# Editing a nanobody against a glycoside hydrolase family 20 fold

## The sequences and the site

The target is a glycoside hydrolase family 20 zincin-like fold domain-containing protein from Muribaculum intestinale, possibly just one domain of it.

Target sequence: MQGQITLVRDGKPQSRIVVNSDSPVDRRAADLLQDFVGRISDAKLPVVESKKLKKGDVVIGQGSTEGLTEDGFRLADGDGILYISSGGDKGTFNGVVQLLEDYLGVQYYAADAEDESLQFIVYNHF

Starting nanobody (VHH): QVQLVESGGGLVQVGGSLRLSCVVSGSISDLNLIGWYRQAPGKRREMVADILVLNLEFYAGSVKGRFTISRDNAKKTSYLQMNNVKPEDTGVYYCRLYTVYDYWGQGTQVTVSS

A model of the two together, with the target as the first chain:
């Protein structure tokens, strides 16, 4: 079952961006998400450290990595919390890029019949 | 070993047009998020335009409707088309490739004269 996370409603933040790691990539991913959500919605999602997660949180650098390659990432909903996890140390940035494209209503993958190159993405749409 | 090289800067009259190019070389697969920034003398570097995967475009309010960002992944090149330029568009223009690492070009000077 696929869940949906509301980032902004009526110009007001509905989510926190949670980064509990020291990963520079996770911090850059958080900054990217905050920046582009701000450009789109004029709302600034707070970036926080919190071991107590809440519904609406977007958690970068935590969540299941089962089956991911080193370059892979996962966007997964668990009880109203969106987890962006990586098989290695780089996938959370790419996961945020994918989230931004999905938020804007754009589904992204190579659709050209001659271009068989796809980033391997493992989704759990709950 | 990623390098960004801007070109196409120079002197342009108010109301004129100029096209900037940014060629990206090195070990990269594509230009997923590439953009243009500028810095006028005595001011902070500011975003001008960004282009995201699938050509989603973002512009600073001061350039919206006048500038157009584009990307050619085959040539690994981004372009900034500057139309109807104003004196406040004067500055050094930098391209930026935003990946897990932040890559910047050396900049190209644009000077708008009356």
């Amino acid at each position: 079952m696929q869940g949906q996370i509301t980032l902004v409603r009526d110009g007001k933040p509905q989510s926190r961006i949670v980064v509990n790691s020291d990963s520079p990539v996770d911090r850059r991913a958080a900054d990217l998400l905050q920046d582009f959500v701000g450009r789109i919605s004029d709302a600034k999602l707070p970036v926080v450290e919190s071991k107590k997660l809440k519904k609406g949180d977007v958690v970068i650098g935590q969540g299941s990595t089962e089956g991911l390659t080193e370059d892979g990432f996962r966007l997964a909903d668990g009880d109203g919390i969106l987890y962006i996890s990586s098989g290695g140390d780089k996938g959370t940035f790419n996961g945020v890029v994918q989230l931004l494209e999905d938020y804007l209503g754009v589904q992204y993958y190579a659709a050209d019949a001659e271009d068989e190159s796809l980033q391997f993405i493992v989704y759990n749409h709950f | 070993q990623v390098q960004l090289v801007e070109s196409g800067g120079g002197l342009v009259q108010v109301g004129g047009s100029l096209r900037l190019s940014c060629v990206v070389s090195g070990s990269i697969s594509d230009l997923n998020l590439i953009g243009w920034y500028r810095q006028a003398p005595g001011k902070r570097r500011e975003m001008v335009a960004d282009i995201l995967v699938l050509n989603l475009e973002f512009y600073a309010g001061s350039v919206k409707g006048r500038f157009t960002i584009s990307r050619d992944n085959a040539k690994k090149t981004s372009y900034l088309q500057m139309n109807n330029v104003k004196p406040e568009d004067t500055g050094v223009y930098y391209c930026r490739l935003y990946t897990v690492y932040d890559y910047w070009g050396q900049g190209t000077q644009v000077t708008v004269s009356s």

The site is mostly helical. It offers the target's hydrophobic L32, F36, I40, F93, V97 and L100, along with its positive R28, R39 and K90 and its negative E101 and D102. Numbering runs sequentially along each chain and follows no antibody scheme.

All structures and outcomes here are computed, and none has experimental confirmation. Each mutant is compared with the parent sequence, meaning the best design so far, and edits always name binder residues.

## The face around target F36 and R39

We begin with D50N/D102Y. Binder D50, in CDR2, forms a salt bridge with target R39, and binder D102, in CDR3, forms one with target R28. Of the two sequences, the parent is predicted to bind far better. The mutant cannot be placed reliably. Both edits remove a negative charge facing an arginine, which plausibly explains the loss.

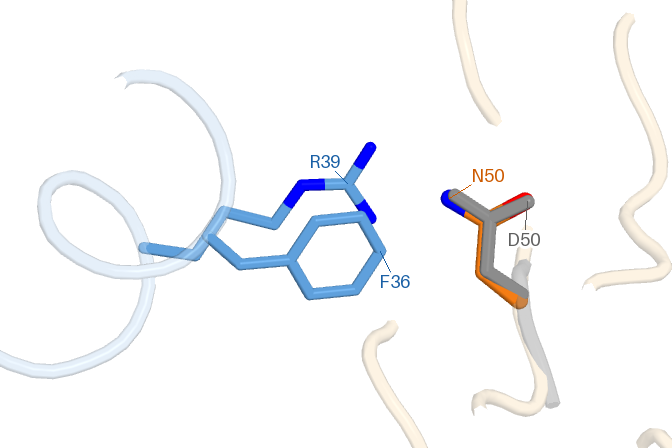
D50N is laid onto the parent pose near target F36 and R39, with the old side chain gray, the new one orange and target residues blue. Here and below, any dashes link polar atoms that lie close in one sampled model; some don't hold up in repeat predictions, and the text doesn't count them.

In L33R/L54V, the CDR1 residue L33 rests against target L32 and F36, while L54 in CDR2 has no regular partner. The change seems to hurt predicted binding. No dependable pose emerges, perhaps because arginine brings charge onto a hydrophobic patch near target R39.

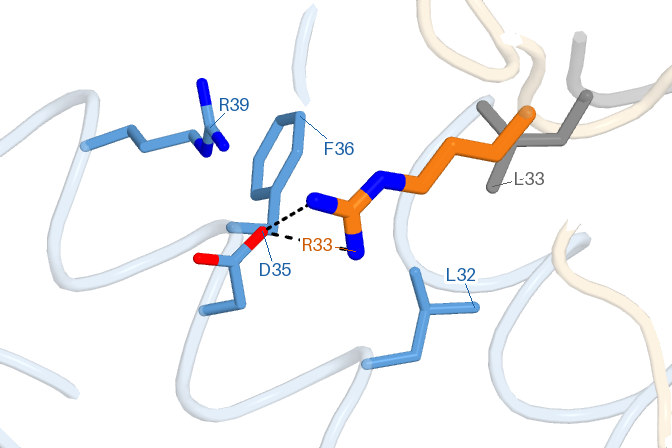
L33R is shown with target L32, D35, F36 and R39.

L52F alters a CDR2 leucine that makes no consistent contact. With this edit, the binder is predicted to hold the target more tightly. F52 reaches target F36, L100 and L104, so the larger ring probably fills hydrophobic space that leucine leaves open. The gain comes even though binder D102 loses its salt bridge to target R28. This mutant becomes the parent.

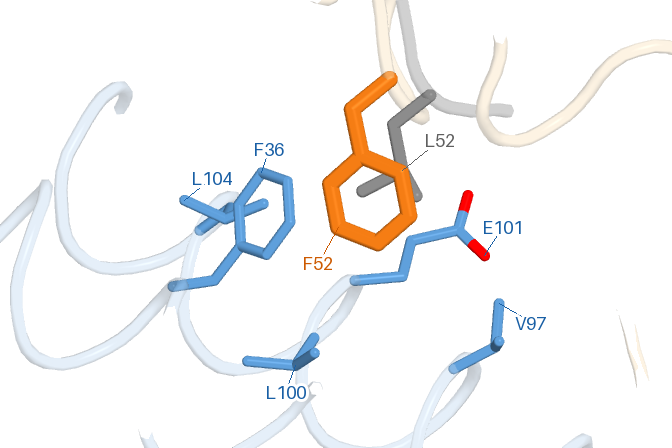
L52F is shown with target F36, V97, L100, E101 and L104.

L33R/F52Y changes that phenylalanine together with L33, which also touches target F36. The parent is the better predicted binder by a wide margin. The mutant's placement is uncertain, but a charge and a hydroxyl both seem ill suited to this nonpolar surface.

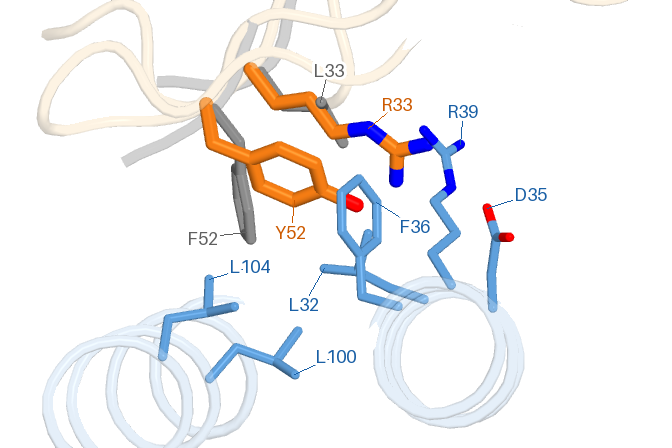
F52Y and L33R are laid onto the parent pose beside target L32, F36, R39, L100 and L104.

## Target E101 and the surface around V97

In L54R/T99S, L54 now lies against target E101 and L104, and T99 in CDR3 only grazes target R28 and F93. The change seems to help predicted binding. The pose shifts, and R54 forms salt bridges with target E101 and D102, plus a backbone hydrogen bond with E101. S99 gains a backbone hydrogen bond with target R28. Charge pairing is a likely reason, though the edits are not separated, and both carry forward.

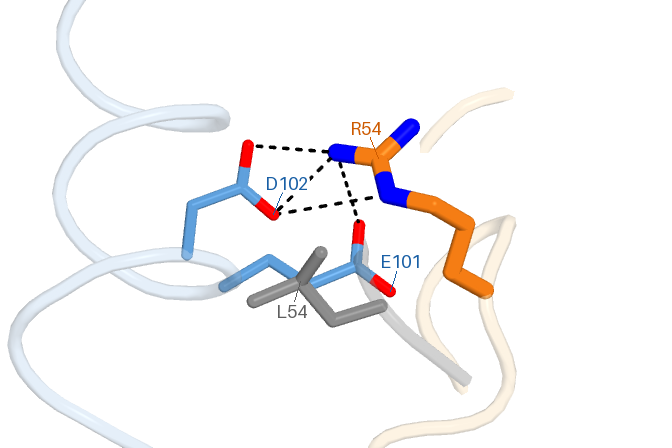
L54R is shown near target E101 and D102, with the old binder laid onto the new pose.

L31F/Y98E replaces L31, a CDR1 residue without a steady partner, and Y98, which leans from CDR3 on target L32. Once these edits are made, modelled binding is tighter. F31 settles against target F73, N94 and V97, while E98 only brushes target R28, L32 and F93. The added ring contact may explain the gain, but credit belongs to the pair. Both join the parent sequence.

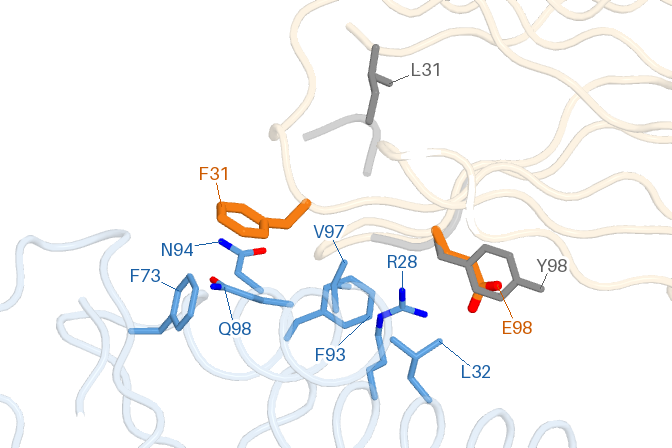
Y98E and L31F are shown with target R28, L32, F73, F93, N94 and V97.

F52D/N55I edits CDR2, where F52 now contacts target F36, V97, L100 and E101, and N55 makes a backbone hydrogen bond with target E101. The prediction strongly prefers the parent. The mutant finds no reliable pose, possibly because aspartate replaces a hydrophobic anchor with a negative charge next to a glutamate.

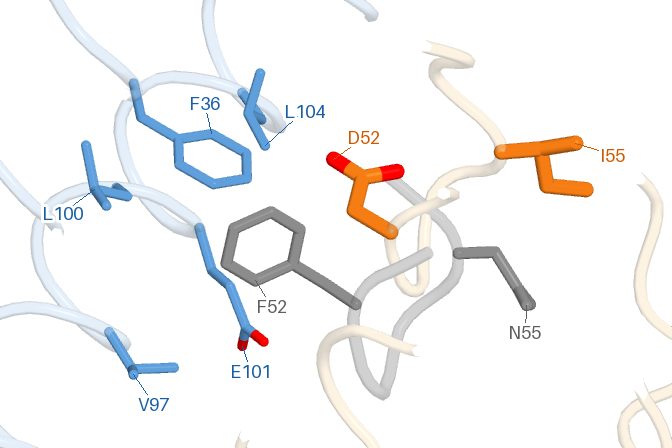
F52D and N55I are shown with target F36, V97, L100, E101 and L104.

## CDR2 and its neighbouring loops

In D50I/F58I, D50 touches target F36 and pairs with R39, while F58 in CDR2 spreads across target F36, R39, I40 and Y108. The change seems to hurt predicted binding badly. I50 keeps only target F36, I58 has no stable partner, and binder F31 loses its contacts. Hydrophobicity alone apparently cannot replace the charge and the ring.

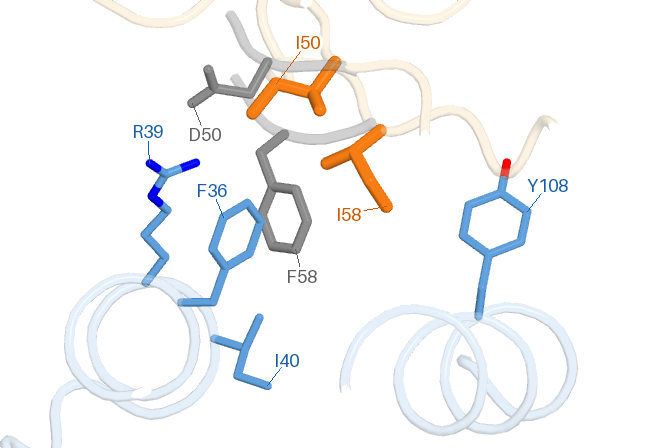
F58I and D50I are shown with target F36, R39, I40 and Y108.

F31L/V100A shrinks F31, which sits on target F73, N94 and V97, and the CDR3 residue V100, which meets target V25, K90 and F93. The resulting binder is expected to hold more loosely. L31 makes no lasting contact, and A100 loses target F93 while keeping its backbone hydrogen bond with target R28. Both side chains probably fall short.

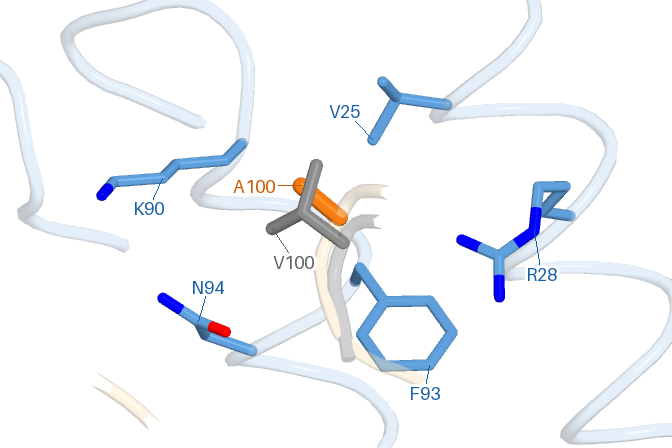
V100A is shown with target V25, R28, K90, F93 and N94.

In L56G/S99R, L56 in CDR2 covers target E101, G105 and Y109, and S99 has its backbone hydrogen bond with target R28. Of the two sequences, the parent has much the stronger predicted binding. G56 offers only a backbone hydrogen bond with target E101, R99 brings positive charge near target K90, and binder F31 disengages. Lost packing and repulsion may both contribute.

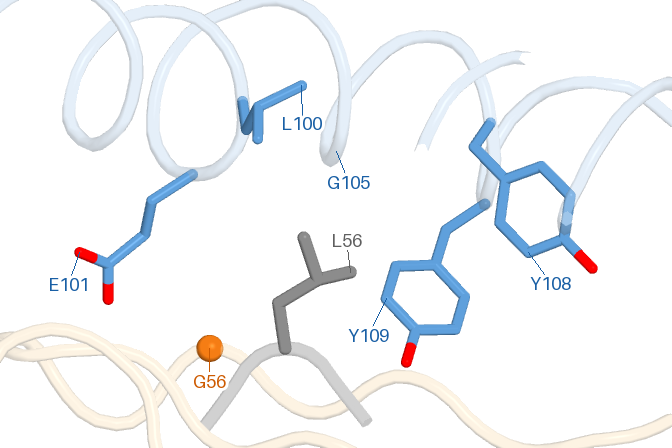
L56G is shown with target L100, E101, G105, Y108 and Y109.

F58L changes only the ring spanning target F36, R39, I40 and Y108. The edit seems to weaken modelled binding. L58 retains just target F36. This isolated edit suggests that leucine lacks the reach and flat face needed here.

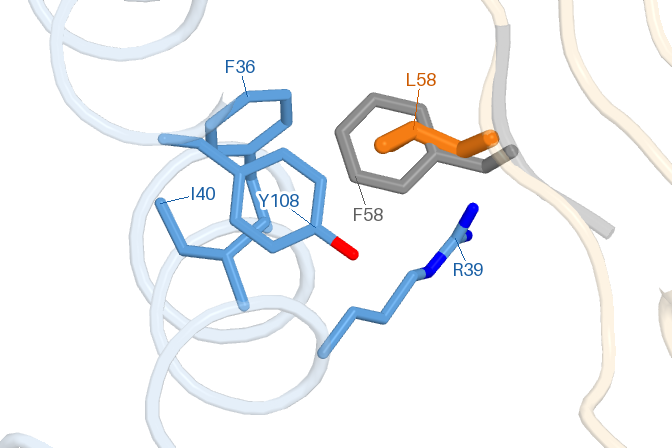
F58L is shown with target F36, R39, I40 and Y108.

D50G/F52Y removes the salt bridge to target R39 and adds a hydroxyl to the ring lying on target F36, V97, L100 and E101. The mutant is predicted to bind far more loosely. The pose shifts, G50 makes no regular contact, and Y52 hydrogen bonds with target D35 and R39, while binder F31 leaves its site. The new bonds apparently do not repay these losses.

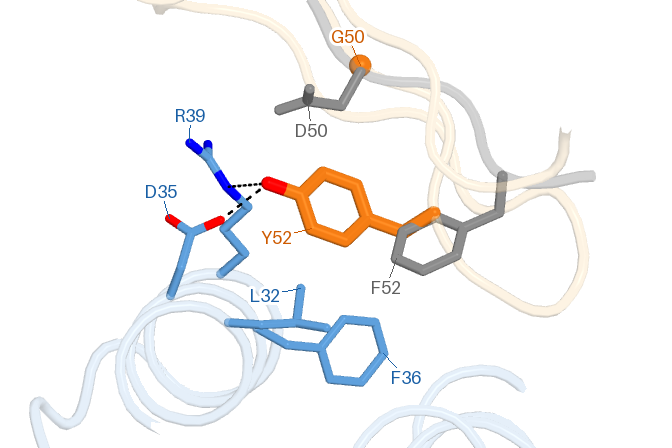
F52Y and D50G are shown near target L32, D35, F36 and R39, with the old binder laid onto the new pose.

In V53H/F58V, the CDR2 residue V53 has a backbone hydrogen bond with target E101, and F58 has its broad contact around target F36. The parent is the better predicted binder. H53 hardly reaches target E101, and V58 keeps target F36 and R39 but loses I40 and Y108. Again, a smaller residue at 58 seems to cover too little.

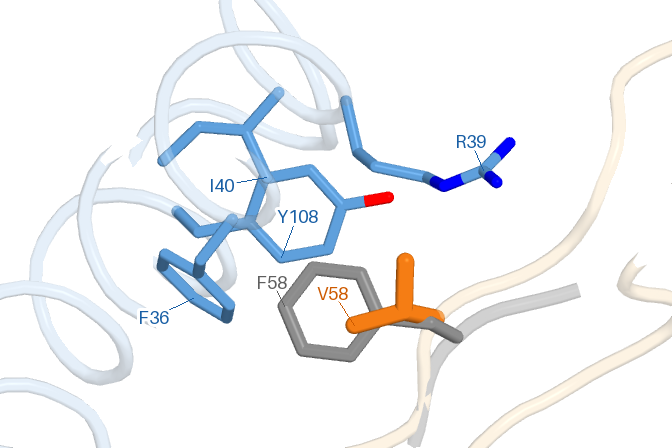
F58V is shown with target F36, R39, I40 and Y108.

F31M/D50E replaces the ring on target F73, N94 and V97 and lengthens the acid paired with target R39. The change seems to do major harm to predicted binding. M31 finds no steady partner, and E50 keeps the salt bridge but loses target F36. Shape probably matters here as well as charge and hydrophobicity.

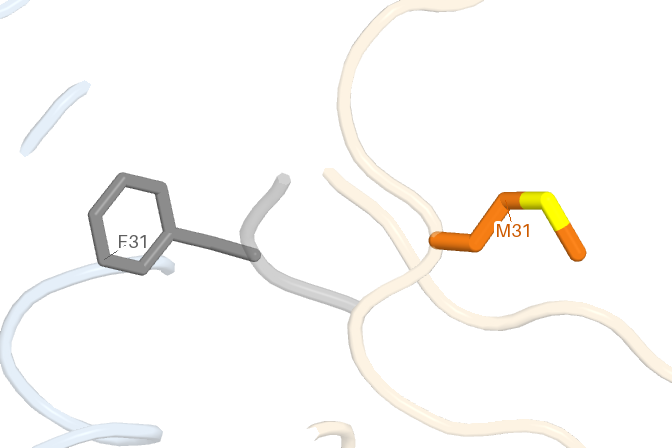
F31M is shown with the old binder laid onto the new pose and no target residue close enough to draw.

R54I/F58W alters the arginine bridging target E101 and D102 and the ring on target F36, R39, I40 and Y108. With these edits, computed binding is much looser. I54 touches target E101 without any salt bridge, W58 loses target I40, and binder L56 slips off target E101 and G105. The missing charge is a plausible cause, though tryptophan may also fit poorly.

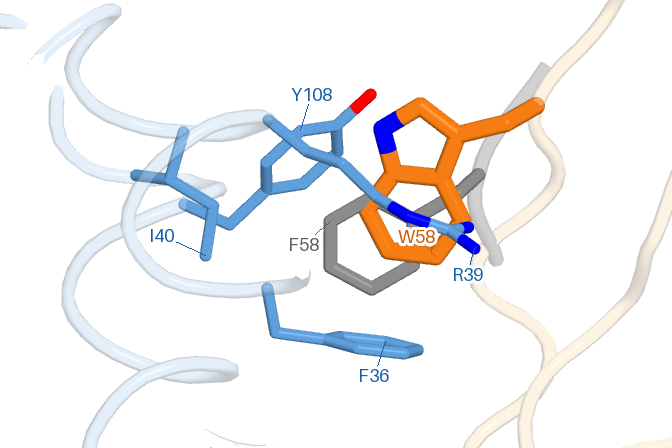
F58W is shown with target F36, R39, I40 and Y108.

## Around target L32 and R28

In L33V/Y59Q, L33 contacts target L32 and F36, and Y59 in CDR2 has no regular partner. Neither sequence is clearly the better predicted binder, so the parent stays. V33 only skims target F36, and Q59 remains unengaged. A smaller hydrophobic residue at 33 seems tolerable, at least in this pairing.

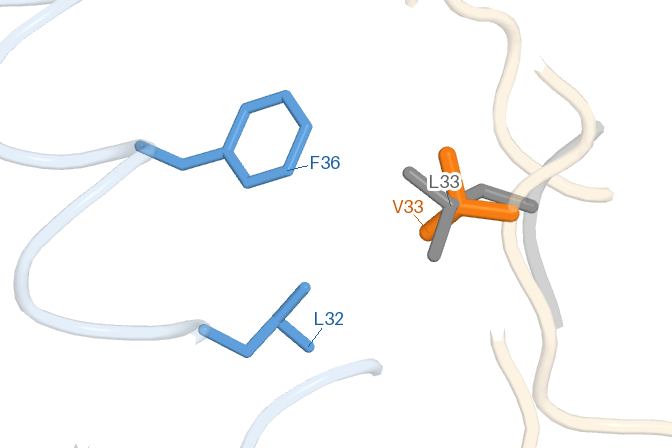
L33V is shown with target L32 and F36.

Y59V/Y101W changes the unengaged Y59 and the CDR3 residue Y101, which lightly touches target R28 and K90. The change seems to hurt predicted binding greatly. V59 stays out of contact, W101 grazes target R28, and binder F31 loses its partners. The edited residues' own contacts do not explain so large an effect.

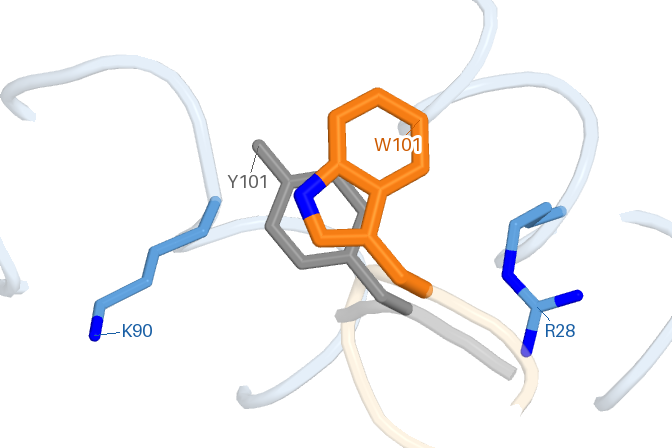
Y101W is shown with target R28 and K90.

L33W/E98L enlarges the leucine on target L32 and F36 and removes the charge from E98, which brushes target R28, L32 and F93. Once edited this way, the binder is expected to hold far more loosely. W33 keeps only target L32, L98 remains marginal, and binder F31 again comes away. Tryptophan may crowd CDR1, and losing an acid near target R28 may add to the cost.

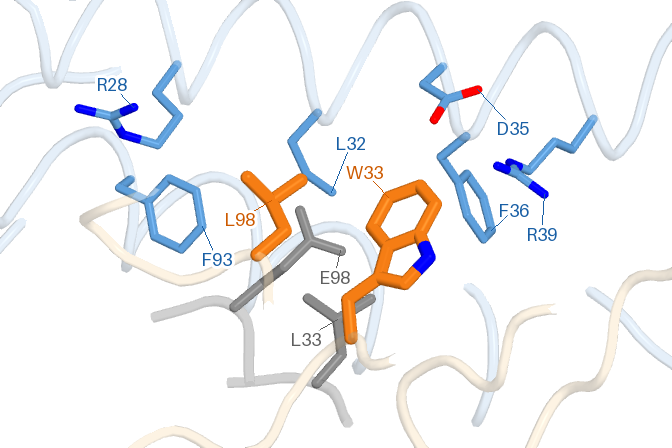
L33W and E98L are shown with target R28, L32, D35, F36, R39 and F93.

## What this target wants

The best design carries L31F/L52F/L54R/Y98E/T99S. It is predicted to bind far better than the start, with a confidently modelled interface.

Final sequence: QVQLVESGGGLVQVGGSLRLSCVVSGSISDFNLIGWYRQAPGKRREMVADIFVRNLEFYAGSVKGRFTISRDNAKKTSYLQMNNVKPEDTGVYYCRLESVYDYWGQGTQVTVSS

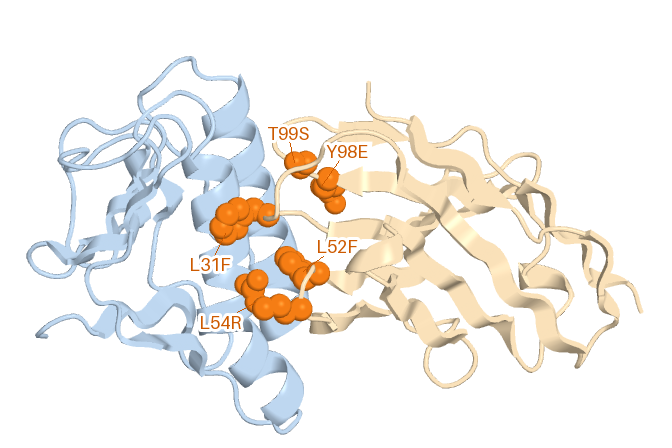
The whole final complex shows the target in pale blue and the binder in pale orange, with side chains that differ from the start as orange spheres.

The predictions favor phenylalanine at three binder positions: 52 against target F36, V97 and L100; 58 across target F36, R39, I40 and Y108; and 31 against target F73, N94 and V97. Single edits support 52 and 58, while the evidence for 31 comes from paired edits.

Around these rings, the predictions favor matched charges, with binder D50 facing target R39 and binder R54 facing target E101 and D102. Modest hydrophobic side chains suit binder positions 33, 56 and 100. Backbone hydrogen bonds tie CDR2 to target E101 and CDR3 to target R28, where the best design has serine at 99 and glutamate at 98.

The predictions argue against shrinking the rings, making 52 polar, removing the charge at 50 or 54, placing arginine at 33 or 99, and using tryptophan at 33, 58 or 101, although most of these edits appear only in pairs. They also favor keeping binder F31 seated, since many of the largest predicted losses coincide with its leaving the target after edits elsewhere.